Researcher: The target is a bacterial DUF1858 domain-containing protein.

Target sequence: MSKQVFTKDMLISDILRIDIRLAPIFMSMGMNCLGCPASQFESLEQACMVHGQDPDYILTALQANYERFQKLDAEKSNEAEAEA

Starting binder: SPKPSKTMKKLYKEVKKIYEEFKKKHPKKDKSPFEDILEMLEYFMYDEELSDKEAIFLILDAVKIMMKNNPEYKKDLQKIANILEDLLKEIDNN

The two are predicted to dock like this:
């Protein structure tokens, strides 16, 4: 069972370091590039403020997708083991 | 599993149709929300990290975020959200 991993004070780069597959959430906020170096020092709360987003809503979306990715990764690991 | 899947190809075509209809009706409006969605779809069509189901969940969340901050696009973005939700139902029912 996944626990709450993300907080508003985390840097965008740290969130993406946990799972790069979360990048589309930031694109949907209006961040036009995944490698924008200036925004790598922004916290989630700061990025939400700049882009007019509710940080609690974004955290919810990040957590939900991360949990889906973890479940998928676990299923793939079980399938690979069963086929070996 | 060959990429892109039939599901992702169908989804891309439906979203592209909505984008083209939007361009005809609103030729001077900024089209970047739809272009961003198409870019996400192109990425996931060839990505082996996510299943179709997980990609569709992620894109649906992205579209909902776009709708909250782009009320002038809400009707057309809602069409895309409806397609994504319908696909999730089909996947769960099979």
């Amino acid at each position: 069972m996944s626990k709450q991993v993300f907080t508003k004070d985390m840097l965008i780069s740290d969130i993406l370091r946990i799972d790069i597959r979360l990048a589309p959430i930031f694109m949907s906020m209006g961040m036009n590039c995944l490698g924008c170096p200036a925004s790598q020092f922004e916290s989630l709360e700061q990025a939400c403020m700049v882009h007019g987003q509710d940080p609690d809503y974004i955290l919810t979306a990040l957590q939900a997708n991360y949990e889906r990715f973890q479940k998928l990764d676990a299923e793939k690991s079980n399938e690979a083991e069963a086929e070996a | 599993s060959p990429k892109p899947s039939k599901t992702m190809k169908k989804l891309y075509k439906e979203v592209k149709k909505i984008y083209e209809e939007f361009k005809k009706k609103h030729p001077k409006k900024d089209k970047s929300p739809f272009e961003d969605i198409l870019e996400m779809l192109e990425y996931f069509m060839y990505d082996e990290e996510l299943s179709d189901k997980e990609a569709i969940f992620l894109i649906l969340d992205a579209v909902k975020i776009m709708m909250k901050n782009n009320p002038e696009y809400k009707k057309d973005l809602q069409k895309i959200a409806n397609i994504l939700e319908d696909l999730l139902k089909e996947i769960d029912n099979n």

Modeller: All structures and binding effects discussed here are inferred by computation, not measured.

Researcher: The first mutant changes the binder's third helix: glutamine in place of Phe57, histidine in place of Leu58 and serine in place of Asp61. What happens?

Modeller: It is predicted to destabilize the complex severely. In the parent, Phe57 rests on the target's Arg68, Leu58 nestles among its Pro24, Ile25, Asn65 and Phe69, and Asp61 forms a hydrogen bond to its Asn65 and a salt bridge to its Arg68. The mutant has no reliable placement. It gives up both hydrophobic surface and a charge pair, so no single mutation can be blamed.

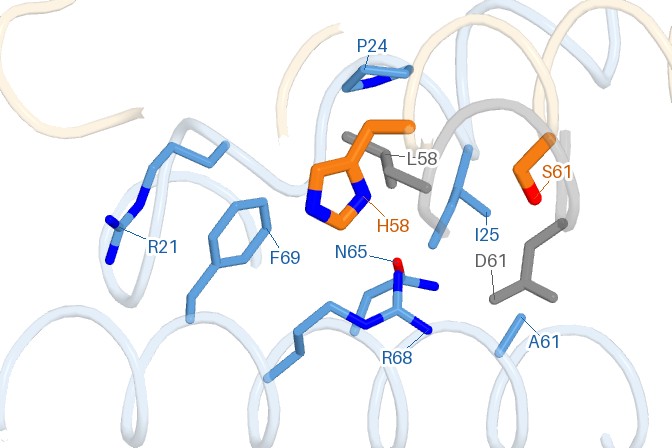
Histidine in place of Leu58 and serine in place of Asp61 near the target's Pro24, Ile25, Asn65 and Arg68, with old side chains gray, new ones orange and target residues blue. The close-ups each come from a single predicted structure, whose polar contacts are dashed; a bond that most other predictions lack is treated as absent in the text.

Researcher: What about just phenylalanine in place of the binder's Leu58?

Modeller: That is a large predicted loss, with the binder's position left uncertain. Phenylalanine is still hydrophobic, but its rigid ring may not fit the space leucine fills between the target's Pro24, Ile25, Asn65 and Phe69.

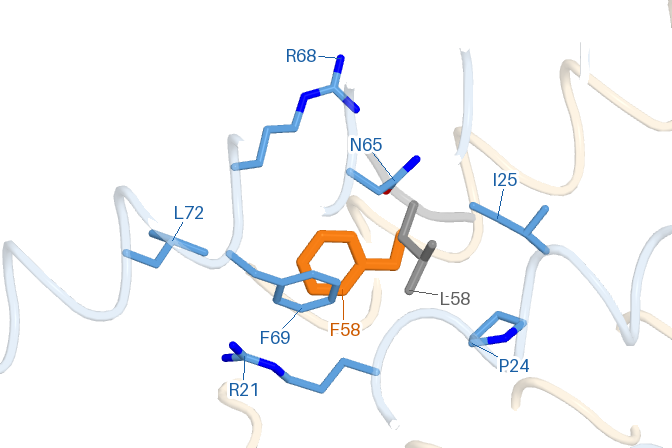
Phenylalanine in place of Leu58, with the target's Pro24, Ile25, Asn65 and Phe69.

Researcher: And leucine in place of the binder's Lys68?

Modeller: The modelled interface deteriorates sharply. Lysine lies against the target's Tyr57, whereas the mutant finds no dependable binding arrangement. Leucine could also pack on a ring, so the lost reach or positive charge may be what matters.

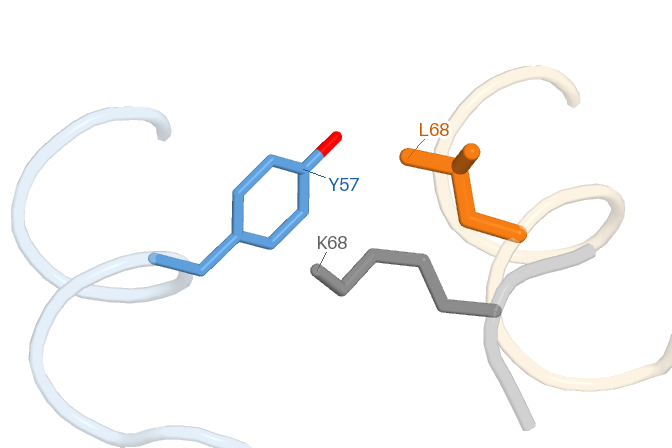
Leucine in place of Lys68, beside the target's Tyr57.

Researcher: Next, the binder has arginine in place of Glu48, isoleucine in place of Glu49 and leucine in place of Ile65.

Modeller: The combination is computed to be highly unfavorable, and no convincing complex emerges. Both loop glutamates hydrogen-bond to the target's Lys76 through backbone, while Ile65 packs into a patch formed by the target's Ile25, Ser28, Met29, Tyr57 and Ile58. Either the altered loop or the differently branched leucine could be responsible.

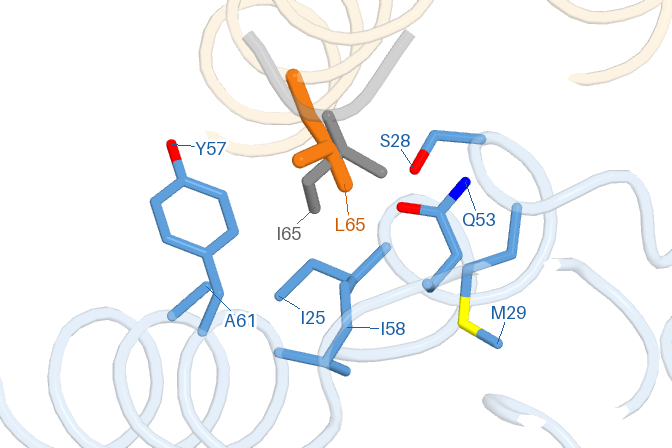
Leucine in place of Ile65, among the target's Ile25, Ser28, Met29, Tyr57 and Ile58.

Researcher: How does the binder fare with lysine in place of Glu49, asparagine in place of Asp61 and leucine in place of Lys64?

Modeller: Together they are predicted to be very harmful, leaving its docking unresolved. Asparagine cannot keep Asp61's salt bridge to the target's Arg68, and lysine reverses a charge near the target's Lys76. The binder's Lys64 only grazes the target's Tyr57 in the parent. The effects cannot be separated.

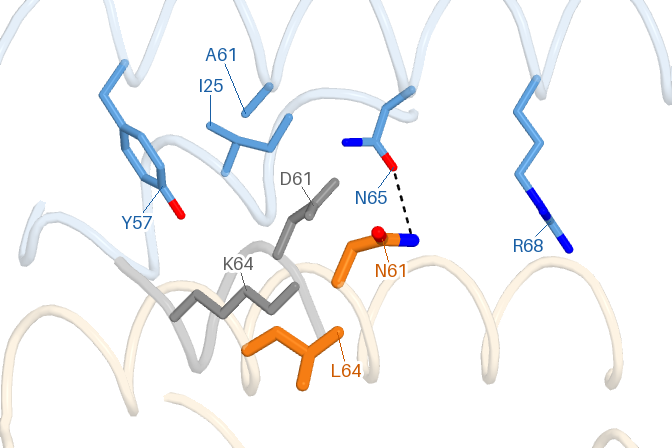
Asparagine in place of Asp61 and leucine in place of Lys64, near the target's Tyr57, Asn65 and Arg68.

Researcher: Suppose the binder has alanine in place of Met66.

Modeller: The predicted loss is large, and the mutant has no well-defined pose. Methionine covers the target's Ser28, which alanine is probably too short to do. That modest contact hardly explains so large an effect.

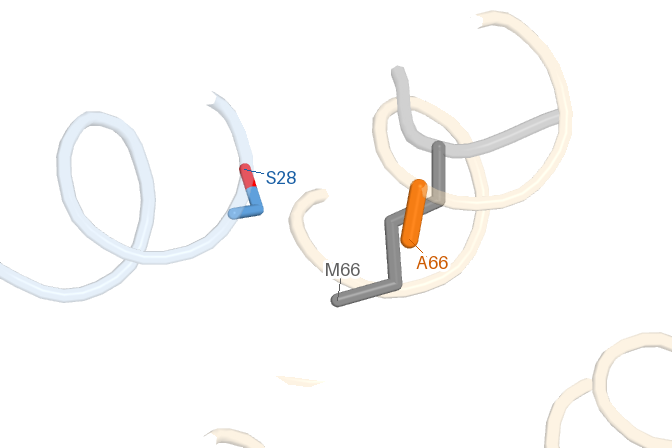
Alanine in place of Met66, next to the target's Ser28.

Researcher: What does tryptophan in place of the binder's Phe57 do?

Modeller: It is predicted to destabilize the complex greatly. Phenylalanine lies against the target's Arg68, and although tryptophan often pairs well with arginine, this mutant cannot be placed with confidence. The larger ring may lack room.

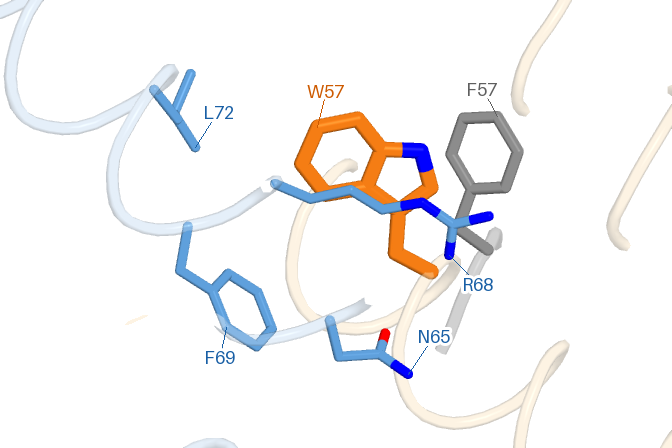
Tryptophan in place of Phe57, near the target's Asn65, Arg68 and Phe69.

Researcher: And arginine in place of the binder's Lys68?

Modeller: The modelled interface improves greatly, and this mutant becomes the parent. Arginine packs on the target's Tyr57 as lysine does, but its flat, charged end may suit the ring better. Elsewhere, the binder's Leu58 and Ile65 gain backbone hydrogen bonds with the target's Asn65 and Gln53 respectively, and its Asp61 now touches the target's Ala61. The whole helix seems to seat more closely.

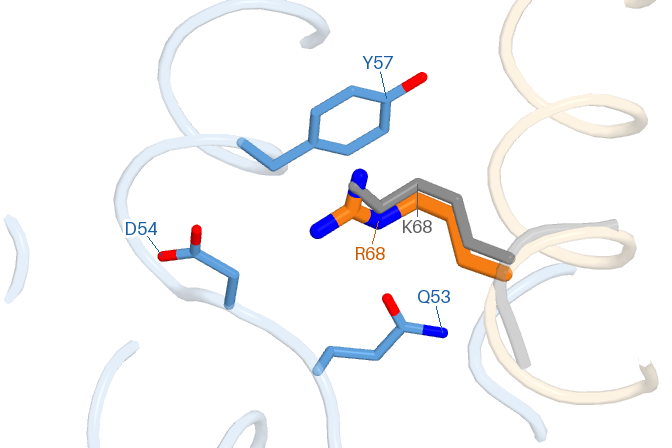
Arginine in place of Lys68, with the target's Gln53, Asp54 and Tyr57.

Researcher: On that parent, what about alanine in place of Ile65?

Modeller: That is computed to be strongly unfavorable, with no trustworthy pose. Isoleucine fills the target's patch around Ile25, Met29, Tyr57 and Ile58, and a lone methyl group would presumably leave much of it empty.

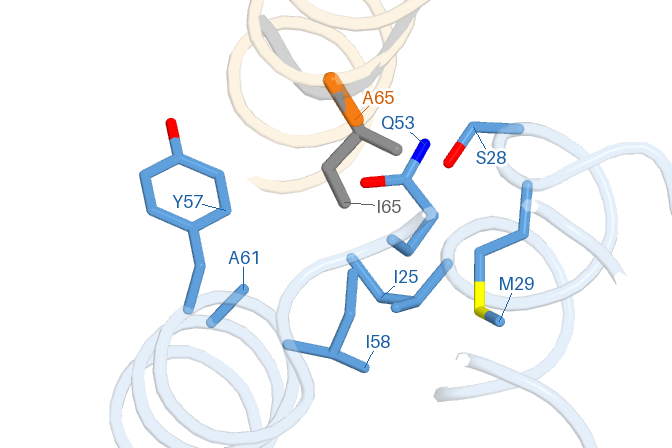
Alanine in place of Ile65, overlaid on the parent's pose among the target's Ile25, Met29, Tyr57 and Ile58.

Researcher: Now consider glutamine in place of the binder's Lys64.

Modeller: It is predicted to be very harmful, and the binding geometry becomes uncertain. This lysine only brushes the target's Tyr57, so its contacts do not account for the result.

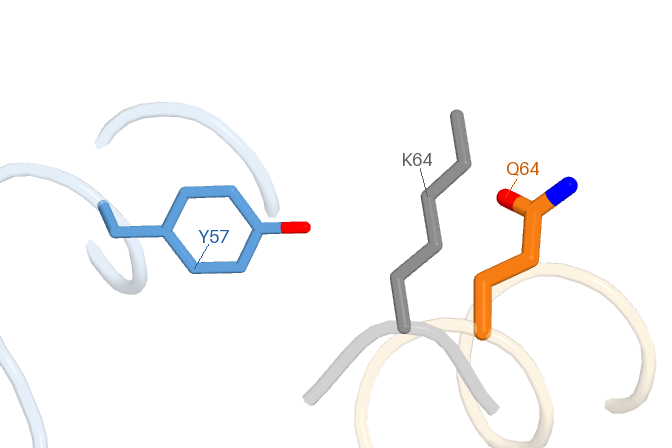
Glutamine in place of Lys64, near the target's Tyr57.

Researcher: In the binder's loop, what happens with arginine in place of Ser51?

Modeller: That brings a predicted gain, and it is carried forward. Serine scarcely reaches the target's Leu72, whereas arginine lies along it and forms a salt bridge with the target's Glu75. A long chain with a positive tip seems to suit this hydrophobic spot with an acidic edge, even though the binder's Glu54 stops packing on the target's Arg68.

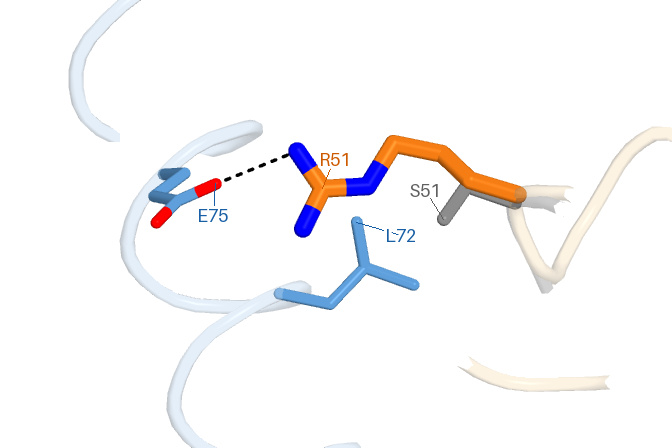
Arginine in place of Ser51, with the target's Leu72 and Glu75.

Researcher: Then the binder gets lysine in place of Ser32, aspartate in place of Glu48 and alanine in place of Glu49.

Modeller: The set is predicted to stabilize the complex and joins the parent. Asp48 makes a backbone hydrogen bond with the target's Lys76, which Glu48 by now hardly contacts. Position 49 gives up its own bond to Lys76, and the alanine instead packs against the target's Arg21 with a backbone hydrogen bond. Lys32 just skims the target's Asn32, where serine has no steady partner.

The binder's Arg51 also gains a salt bridge to the target's Glu79, and its Glu54 returns to the target's Arg68. The loop appears to settle better, but no one mutation can take the credit.

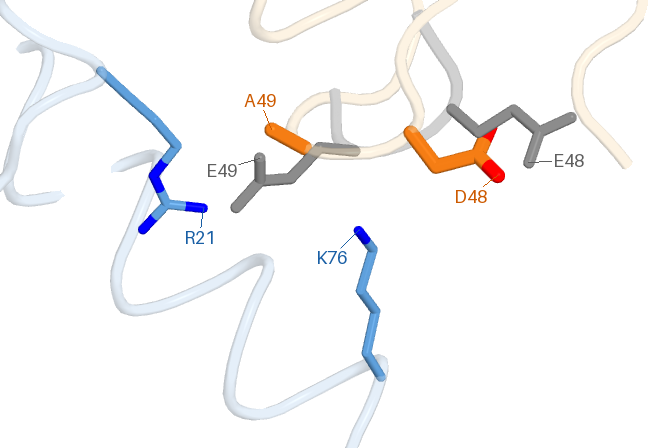
Aspartate in place of Glu48 and alanine in place of Glu49, with the target's Arg21 and Lys76.

Researcher: What about tyrosine in place of the binder's Leu50, serine in place of Ala62 and leucine in place of Ile65?

Modeller: The modelled interface deteriorates badly. Tyr50 keeps leucine's contacts with the target's Arg21 and Phe69, and position 62 stays marginal. Leu65, however, retains only the target's Tyr57 and Ile58, losing Ile25, Ser28, Met29 and the bond to Gln53. The binder's Met40, Leu58 and Asp61 each lose a contact too. Leucine's shape is a plausible cause, though it is not tested alone.

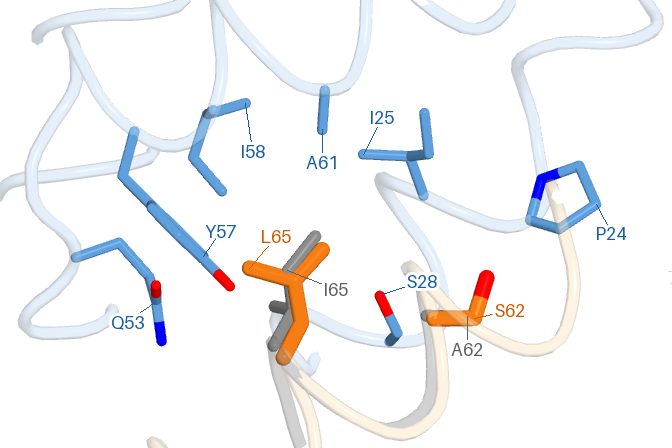
Leucine in place of Ile65 and serine in place of Ala62, near the target's Ile25, Ser28, Tyr57 and Ile58.

Researcher: And glycine in place of the binder's Arg51?

Modeller: That is a predicted loss. The salt bridge to the target's Glu79 disappears, and contact with its Leu72 dwindles. The binder's Leu50 picks up Leu72, apparently without compensating. As with serine, a small residue seems to leave this site underused.

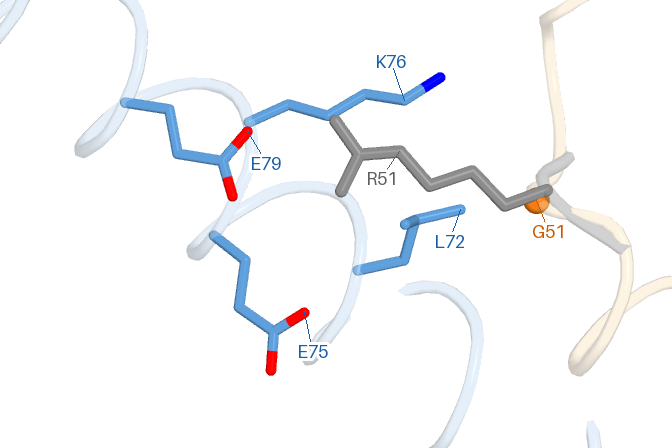
Glycine in place of Arg51, with the target's Leu72, Glu75 and Glu79.

Researcher: How about valine in place of the binder's Ile65?

Modeller: It is predicted to be harmless but no improvement, so the parent keeps isoleucine. Valine loses the target's Ile25, still packs on its Ser28, Met29, Tyr57 and Ile58, and adds packing on Gln53 while keeping that backbone hydrogen bond. Like isoleucine, and unlike alanine or leucine, it branches at the beta carbon, which may be the shape this patch prefers.

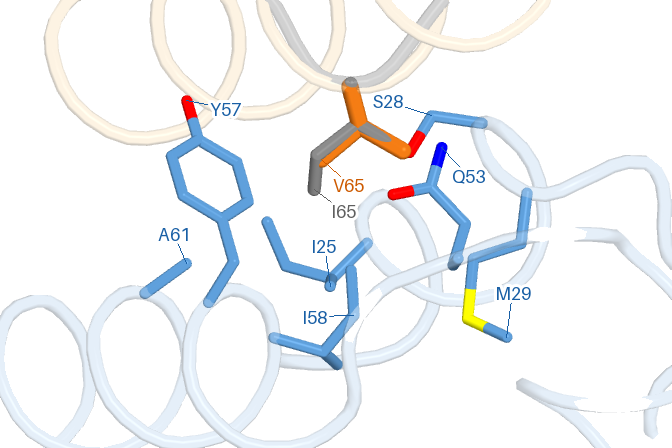
Valine in place of Ile65, among the target's Ser28, Met29, Gln53, Tyr57 and Ile58.

Researcher: What comes of tyrosine in place of the binder's Glu54?

Modeller: It is computed to be unfavorable. Glutamate packs on the target's Arg68, Phe69 and Leu72, but sits near the like-charged Glu75. Tyrosine replaces that repulsion with a hydrogen bond, yet loses Phe69. The binder's Asp36, Leu50 and Arg51 gain contacts, while its Phe44 leaves the target's Pro24 and its Asp48 and Ala49 lose their backbone hydrogen bonds. The ring may displace the loop at a cost exceeding the local benefit.

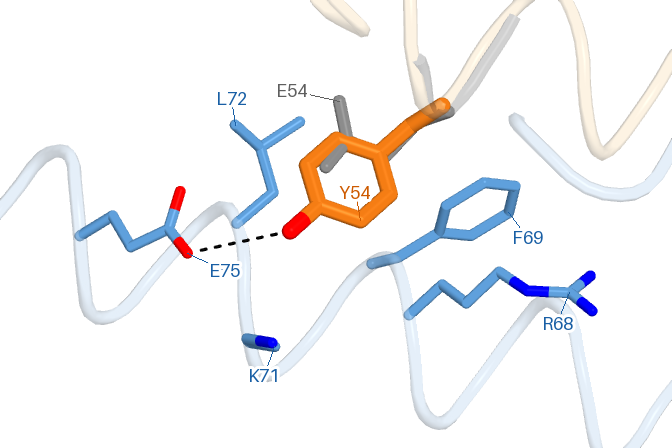
Tyrosine in place of Glu54, with the target's Arg68, Phe69, Leu72 and Glu75.

Researcher: And arginine in place of the binder's Ala49, tryptophan in place of Glu54 and serine in place of Met66?

Modeller: The predicted loss is large. Arg49 trades the target's Arg21 for a backbone hydrogen bond with its Lys76. Trp54 packs on the target's Arg68, Leu72 and Glu75 and bonds to that arginine's backbone, but loses Phe69. Ser66 keeps little of methionine's contact with the target's Ser28. The binder's Asp48 and Leu58 also lose backbone hydrogen bonds, although its Arg51 now reaches Lys76. Any of the mutations could contribute.

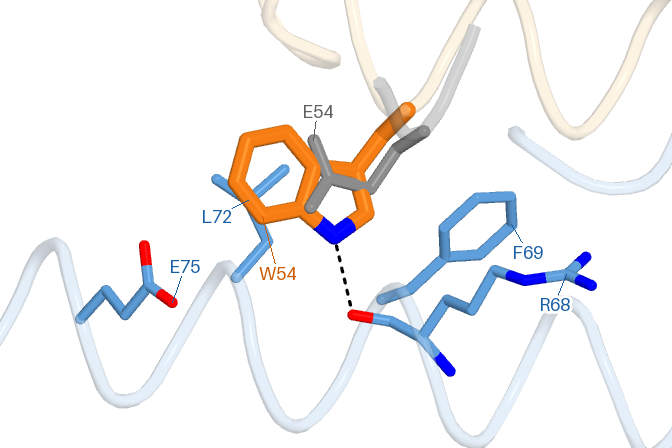
Tryptophan in place of Glu54, with the target's Arg68, Phe69, Leu72 and Glu75.

Researcher: Which design is best overall?

Modeller: The parent carrying Lys32, Asp48, Ala49, Arg51 and Arg68. Its interface is confidently modelled and is a large predicted gain over the start.

Final binder: SPKPSKTMKKLYKEVKKIYEEFKKKHPKKDKKPFEDILEMLEYFMYDDALRDKEAIFLILDAVKIMMRNNPEYKKDLQKIANILEDLLKEIDNN

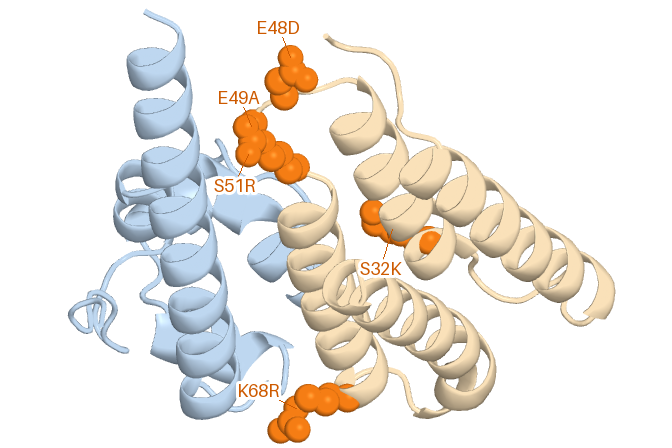
The final complex, with the target pale blue, the binder pale orange and side chains that differ from the start as orange spheres.

Researcher: So what does this target want from a binder?

Modeller: The predictions favor a helix with closely fitted hydrophobic side chains: leucine at binder position 58 against the target's Pro24, Ile25 and Phe69, and isoleucine or valine at 65 against its Met29, Tyr57 and Ile58. They favor keeping the binder's Phe57 and Met66. Its Met40, Phe44, Leu50, Asp61 and Asn69 also carry contacts, though none is varied alone.

Around that core, they favor arginine at binder position 68, on the target's Tyr57, and at 51, across the target's Leu72 toward Glu75 or Glu79. The binder's Asp48 and Ala49, favored as a set with Lys32, hold the loop to the target's Lys76 and Arg21 through backbone bonds.

They argue against larger rings at binder positions 54, 57 and 58, alanine at 65 or 66, leucine at 68 and possibly 65, glycine at 51, and glutamine at 64, even though the lysine there makes so little contact.